Designing a minibinder against an AbiEi antitoxin

The site on this target poses a problem of both charge and hydrogen bonding. It is crowded with arginines, whose flexible, positively charged side chains are comfortable in water, and it includes a β-strand whose backbone needs a precisely aligned partner. A binder has to make up for the water it displaces from both. The protein is an AbiEi antitoxin, a transcriptional regulator of a type IV toxin-antitoxin system from Actinomycetota, and the sequence may represent just one domain.

Target sequence: MARPVTLVDLDGLGLPAAFSTSAALDAGLTRPLLDRLVRDGDLERLGRGLFLRREYGDGVDLDLVEIAVRAPSATICLTSALARHGLTDEIPAAVDIALPRTHWQPAVAARVAWHRFAEDTFTINRHDLPLTDYSRTATAGPTTAGQTTAGPVTIGLYSAERSIIDAFRTRGTTGSDVAIEALRRWLRDAAHHPADLLALCEHWPRTLTSLRNALEIML

Starting 69-residue binder: MTLEELEERMTPEELLRYFRREAERLLRRGYNYTIEVYDGEDEEDMTEEQLQEMIRRMYRNLQQPQRRR

In silico complex, binder last:
């Protein structure tokens, strides 16, 4: 397998796992060299003006990586989050991504349905989901670089419980069937306690009545 | 067509279904769309004023969709 002949150490230039064209040019790379690195498979192109170093990109969802890099607060939500938790068989037409209402919404190449959530509850039950398998590309032990220039790219993911509540909050646009089926599936696990779900839902009092009514019917 | 003209021809429920279909058409044509999420967004729980504001925002988002890069 042919590798590009390059005297450039991307870590030595201070380039992270994902970087823009302008960051690369500021670091001393050229556009022809960037094009060669993409052609030779050393970089993946993540859309206009954004690159991912190949050692961080094996087997990853490049659309989610682009979203995470361009929108650091991006969080998988609603039907997309429910699907990741096994709580729906629905296939969204676009990935459902939450942003705080006050944050800038970037243009991306990925197919996205943006959901602008309230700031004060945005982080409730939001967890980091690693998108890159950095353990496969990590350099063992100390290196000559002396600093960490790359870590895993992560995106937010709401917990199963938060995602059920969000589906109830938005059932006029998400669909009542999606919310009800997600709750039904969640209840199949005996370790899942309805009281914990209701306690979490106290952050959204107007939704609590609907959730309680659904639980009374299903239990 | 203006929002006032659409509201004359459609109930709020019909209008929300119409907006959803238009959003799906935009996705297929190279655009992304944006949804504002409010606490208590269940249509049955909304006041008339809240429902009208949601409709106005959805219409505005459909008029200015974000093209994918």
């Amino acid at each position: 397998m042919a590798r590009p002949v390059t005297l450039v150490d991307l870590d030595g230039l201070g380039l992270p796992a994902a970087f823009s064209t302008s960051a690369a040019l500021d670091a001393g790379l050229t556009r022809p060299l960037l094009d060669r690195l993409v052609r030779d498979g050393d970089l993946e192109r993540l859309g206009r003006g954004l690159f991912l170093r190949r050692e961080y990109g094996d087997g990853v969802d490049l659309d989610l990586v682009e979203i995470a890099v361009r929108a650091p607060s991006a969080t998988i939500c609603l039907t997309s989050a429910l699907a990741r938790h096994g709580l729906t068989d629905e296939i969204p037409a676009a990935v459902d991504i939450a942003l705080p209402r006050t944050h800038w919404q970037p243009a991306v190449a990925a197919r996205v349905a943006w959901h602008r959530f309230a700031e004060d509850t945005f982080t409730i039950n939001r967890h980091d989901l690693p998108l890159t398998d950095y353990s496969r590309t990590a350099t063992a032990g100390p290196t000559t670089a002396g600093q960490t220039t790359a870590g895993p790219v992560t995106i937010g993911l709401y917990s199963a419980e938060r995602s059920i509540i969000d589906a109830f909050r938005t059932r006029g646009t998400t669909g009542s069937d999606v919310a009800i089926e997600a709750l039904r599936r969640w209840l199949r696990d005996a370790a899942h306690h309805p009281a914990d779900l209701l306690a979490l839902c106290e952050h959204w009092p107007r939704t609590l009545t609907s959730l309680r009514n659904a639980l009374e019917i299903m239990l | 067509m203006t929002l006032e003209e659409l509201e004359e021809r459609m109930t709020p429920e019909e209008l929300l279904r119409y907006f959803r279909r238009e959003a799906e058409r935009l996705l297929r044509r190279g655009y992304n769309y944006t949804i504002e999420v409010y606490d208590g967004e269940d249509e049955e729980d909304m006041t008339e004023e809240q429902l009208q504001e949601m409709i106005r925002r959805m219409y505005r988002n459909l008029q200015q969709p974000q093209r994918r890069r």

All structures and outcomes here are computed, with each change judged by a prediction of the interface and none by experiment.

At the start, binder residues 33 to 37 form a strand that pairs with the target's backbone at Trp114 and Arg116. The binder's second helix, the loops flanking its strand and its C-terminal tail add contacts around that pairing. Each round alters the binder and is compared with the parent sequence, the best design up to that point.

Round 1. D39V with R69K ranks far lower. In the parent, loop residue Asp39 forms a salt bridge with target Arg169, while Arg69, at the tip of the tail, rests on target Ala107 and makes a backbone hydrogen bond with Val108. Valine cannot supply the salt bridge, whereas lysine keeps the tail's charge. That makes position 39 the likelier culprit, but the variant cannot be placed reliably and the changes are not separated.

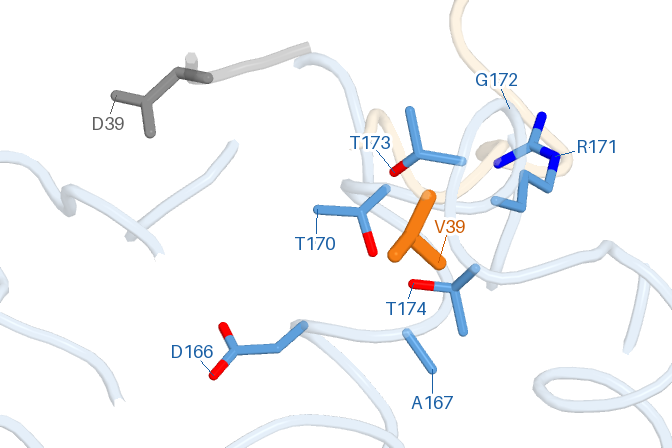
D39V overlaid on the parent's pose near target Thr170, Arg171 and Gly172, with the old side chain gray, the new one orange and target residues blue. Dashes in these pictures mark polar contacts in a single prediction; a bond that most other predictions lack is treated as absent in the text.

Round 2. With V37I, predicted affinity falls. Val37 in the binder's strand hydrogen-bonds through its backbone to target Arg101 and Arg116, and its side chain lies against Phe117 and Thr170. Isoleucine keeps all of this, so the contacts do not explain the drop. The space may simply be too snug for an extra carbon.

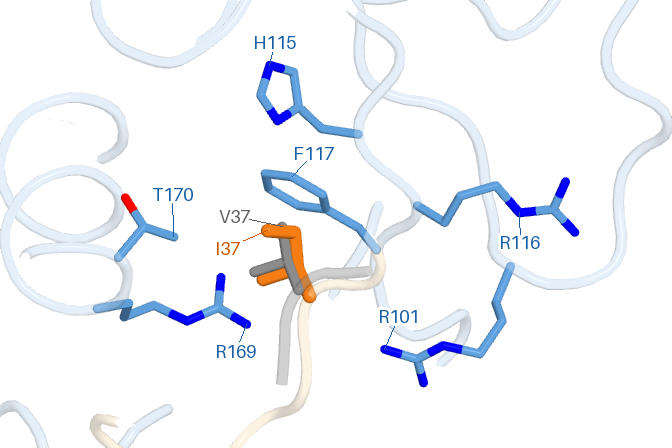
V37I among target Arg101, Arg116, Phe117 and Thr170.

Round 3. E36Q is predicted to destabilize the complex severely. Glu36, also in the strand, forms salt bridges with target Arg101 and Arg116, and without it no dependable binding mode emerges. Glutamine has nearly the same shape but no charge, so it probably gives up the attraction to these arginines while offering little in exchange.

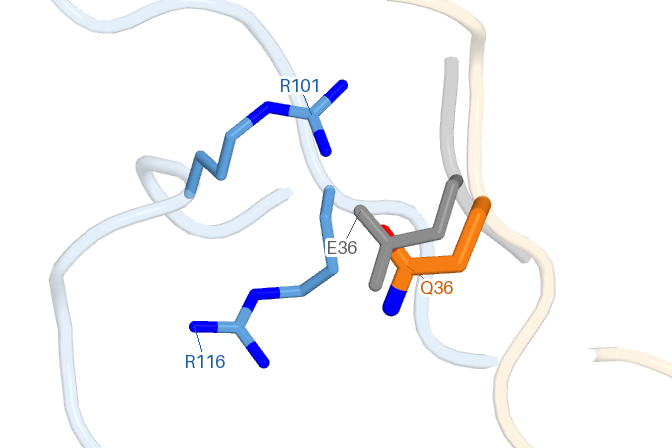
E36Q beside target Arg101 and Arg116.

Round 4. Predicted affinity falls sharply with R20S. From the binder's second helix, Arg20 reaches across to hydrogen-bond with the backbone of target Gly172 and Thr173, and it also leans on Thr173. The variant's position is uncertain, but serine is presumably too short to span that gap.

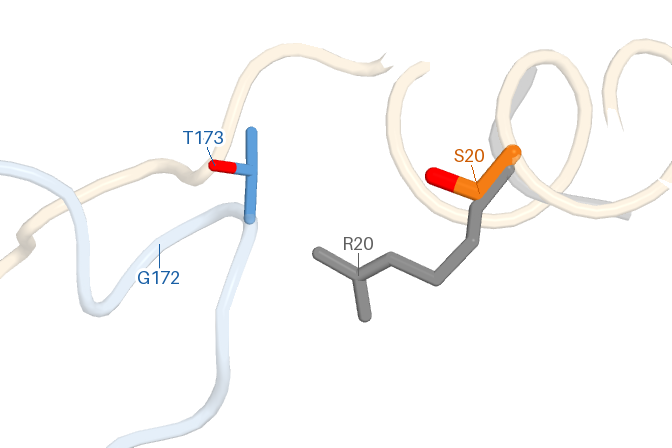
R20S superimposed on the parent's pose, with target Gly172 and Thr173.

Round 5. Y38I and R68L together rank much lower. The binder's Tyr38, just past the strand, only grazes target Arg101 and Arg169, while its Arg68 lies against Ala109 and Arg111. Leucine would remove a possible repulsion from Arg111, yet the pair leaves no trustworthy model of the complex, and either change could be responsible.

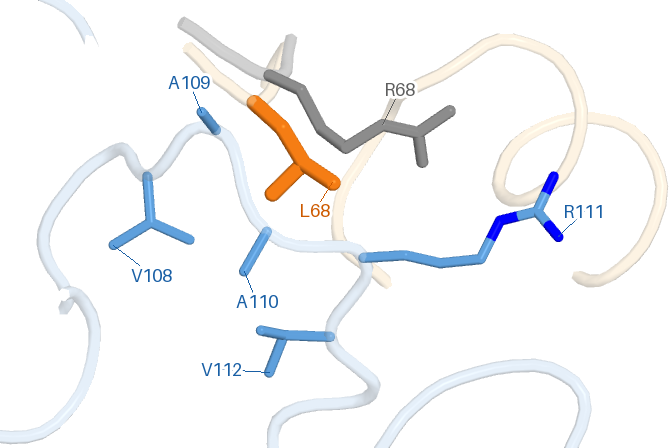
R68L overlaid on the parent's pose near target Ala109, Ala110 and Arg111.

Round 6. Combining D39R with Q66S brings a steep fall in predicted affinity. Arginine at 39 would put a positive charge where an acid had paired with target Arg169. In the tail, Gln66 hydrogen-bonds to the backbone of target Gln105 and Pro106 and to the side chains of Gln105 and Trp114, a network serine is unlikely to reach. Both explanations are plausible, and the poorly defined complex cannot distinguish them.

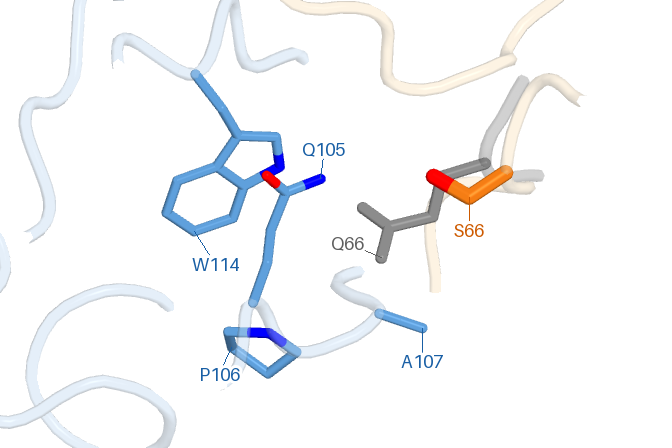
Q66S set on the parent's pose, with target Gln105, Pro106, Ala107 and Trp114.

Round 7. N32A with E36Q ranks far below the parent. Asn32, just before the binder's strand, hydrogen-bonds to the backbone of target Ala110 and Val112, which an alanine side chain cannot do. The variant finds no convincing placement, but E36Q did that alone, so we learn little about position 32.

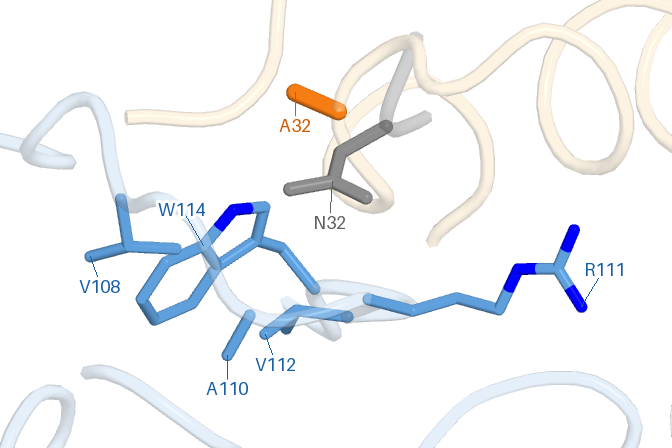
N32A overlaid on the parent's pose beside target Ala110, Arg111 and Val112.

Round 8. The pair Y38F and Q66D is predicted to destabilize the complex greatly. Phenylalanine removes only a hydroxyl from a residue with marginal target contact. Aspartate is shorter than Gln66 and has no side-chain hydrogen-bond donor for the backbone carbonyls of target Gln105 and Pro106. Position 66 is therefore the more natural suspect, though with no reliable pose this remains an inference.

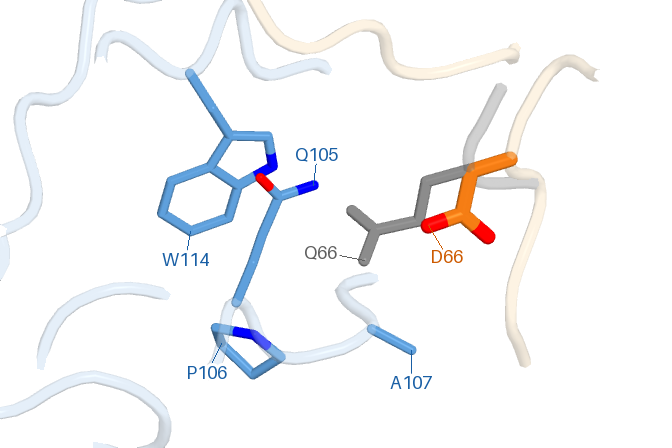
Q66D near target Gln105, Pro106, Ala107 and Trp114.

Round 9. Predicted affinity falls a long way for D39F with R68H. Phenylalanine gives up the salt bridge to target Arg169, histidine shortens the side chain that lay along Ala109 and Arg111, and the binder no longer docks convincingly. Every replacement of Asp39 so far has ranked far lower, but always with a second change.

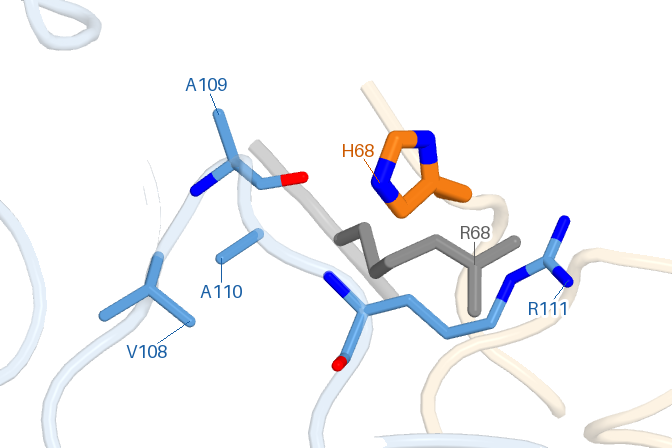
R68H beside target Ala109, Ala110 and Arg111.

Round 10. R68N with R69K also ranks far lower. The parent's terminal arginines lie along the target's loop from Ala107 to Arg111, despite sitting near the like charges of target Arg111 and Arg70. Since only the tail changes and the placement still becomes unreliable, its side chains appear to matter, perhaps for the packing surface arginine provides.

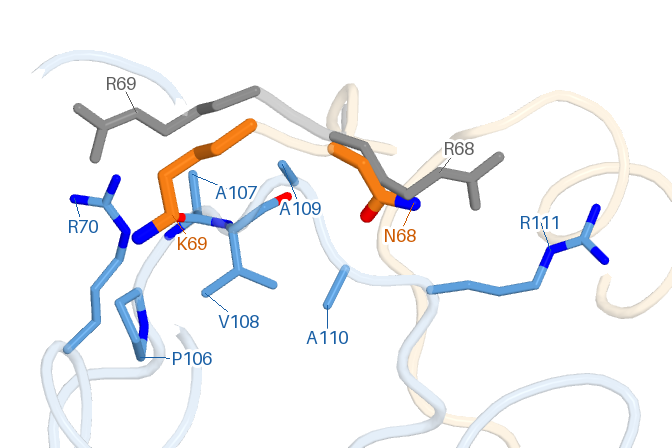
R69K and R68N overlaid on the parent's pose, with target Arg70 and the stretch from Pro106 to Arg111.

Round 11. With E36W, predicted affinity rises. The salt bridges to target Arg101 and Arg116 disappear, and tryptophan packs against both residues instead. A broad, electron-rich indole suits guanidinium groups, so cation-π attraction and added buried surface may more than repay the lost charge. Glutamine had neither the charge nor the ring, which would explain round 3. This variant becomes the parent sequence.

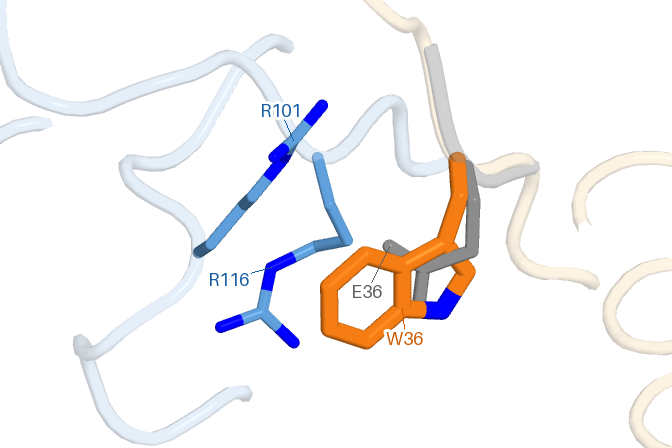
E36W beside target Arg101 and Arg116.

Round 12. L16R with M46Y ranks much lower. Position 16, in the binder's second helix, has no stable target contact before or after. In the loop, Tyr46 lies against target Arg206, which methionine only brushed, and the binder's Asp39 gains a hydrogen bond to the backbone of Thr207. These gains do not account for the result; a charge at 16 might disturb the binder's own fold. The parent is kept.

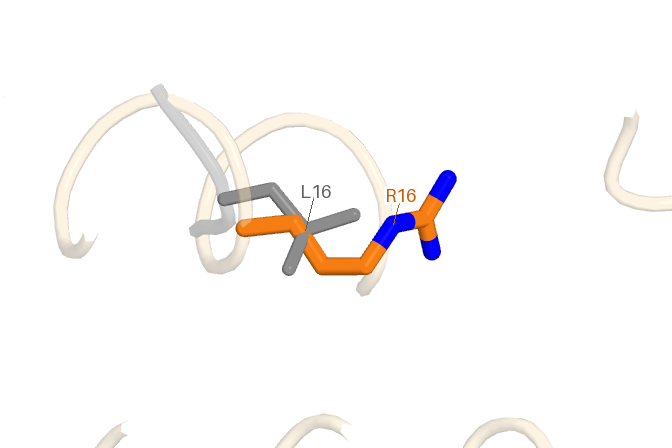
L16R, with the old binder laid onto the new pose and no target residue near enough to draw.

Round 13. G40D and D42P are together predicted to stabilize the complex. Neither loop position holds a persistent target contact in the current parent, although Asp42 paired with target Arg171 in the starting design. Afterwards, both just skim Arg206, too lightly to explain the gain. Replacing a glycine and introducing a proline could stiffen the loop, but neither change can be credited alone. Both are carried forward.

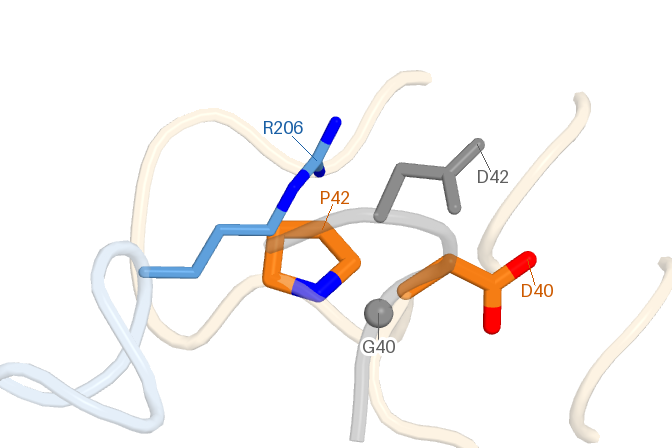
G40D and D42P near target Arg206.

Round 14. V37I with E43V makes predicted affinity fall steeply, and the binding mode becomes uncertain. Isoleucine at 37 already ranked lower alone. The binder's Glu43 sits at the fringe of target Arg171, Arg206 and Ser210, so removing its charge from this basic neighborhood may add to the penalty.

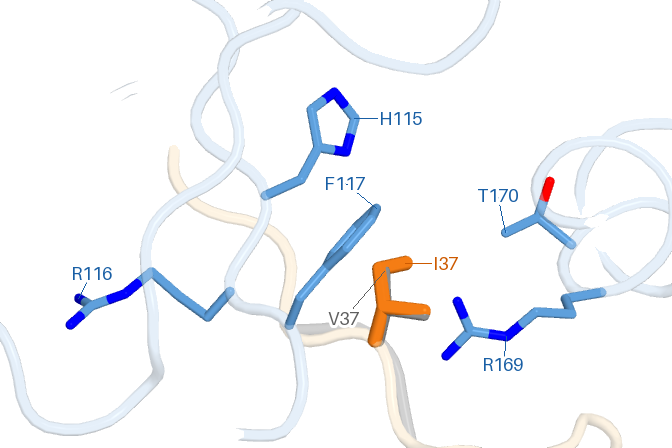
V37I among target Arg116, Phe117, Arg169 and Thr170.

Round 15. L16V with R28D ranks higher. Arg28, in the binder's second helix, hovered at the edge of target Arg111, and aspartate turns that like-charge encounter into a salt bridge. Val16 remains away from the target. Elsewhere, the binder's Met54 settles against target Gly172 and its Tyr38 loses packing with Arg101. The salt bridge is the most direct explanation, though it is not tested alone. Both changes join the parent sequence.

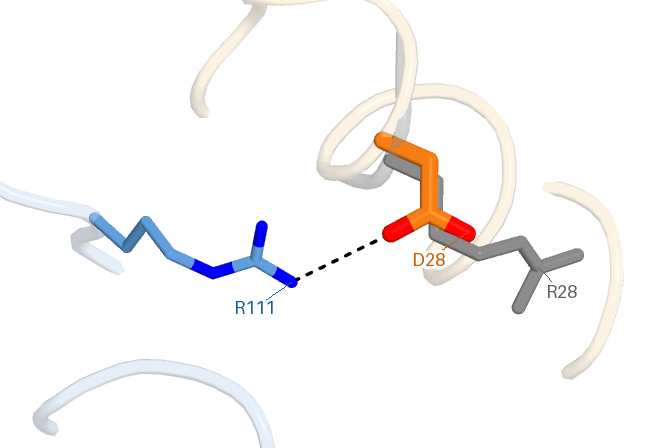
R28D beside target Arg111.

Round 16. T11S with N32S is predicted to destabilize the complex markedly, leaving no credible pose. The binder's Thr11 has no regular contact with the target, whereas its Asn32 bonds to the backbone of Ala110 and Val112 and packs against Arg111 and Val112. Serine probably cannot reproduce the amide's reach and geometry, although an effect of T11S on the fold is not excluded.

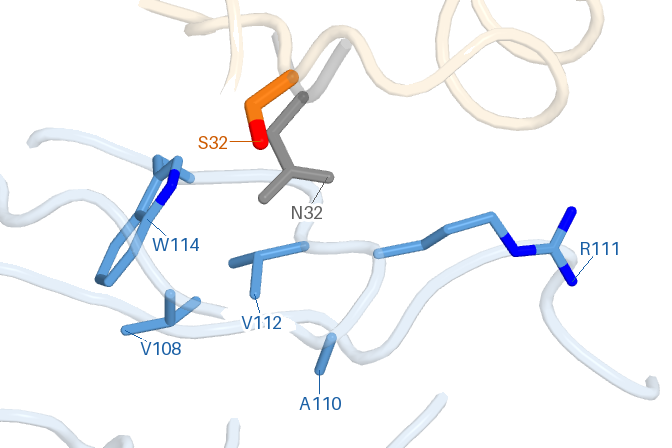
N32S near target Ala110, Arg111 and Val112.

The best design is the one from round 15, carrying L16V, R28D, E36W, G40D and D42P. It ranks far higher than the start, and its interface is predicted with confidence.

Final binder: MTLEELEERMTPEELVRYFRREAERLLDRGYNYTIWVYDDEPEEDMTEEQLQEMIRRMYRNLQQPQRRR

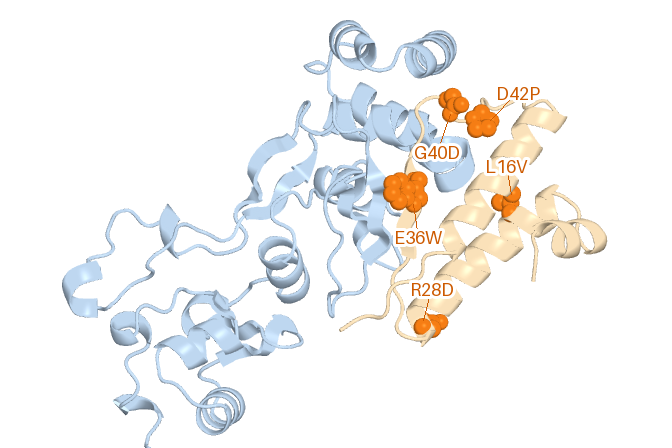
The final complex, with the target pale blue, the binder pale orange and side chains that differ from the start as orange spheres.

The predictions favor a binder built on strand pairing with target Trp114 and Arg116, with valine preferred to isoleucine at binder position 37. Position 36 does best with tryptophan against target Arg101 and Arg116, less well with glutamate and poorly with glutamine. Position 20 wants the reach of arginine to bond with the backbone at target Thr173.

The remaining preferences rest on paired changes and are less certain. They are aspartates at binder positions 28 and 39 facing target Arg111 and Arg169, the amides of Asn32 and Gln66 for hydrogen bonds to the target's backbone, Asp40 and Pro42 in the loop, and arginines at the end of the tail. Avoid shortening the side chains that reach the target's backbone, or removing an acid from beside a target arginine without a compensating contact. Nor should every binder arginine be stripped out because the site is basic, since the favored design keeps Arg68 and Arg69 close to like charges.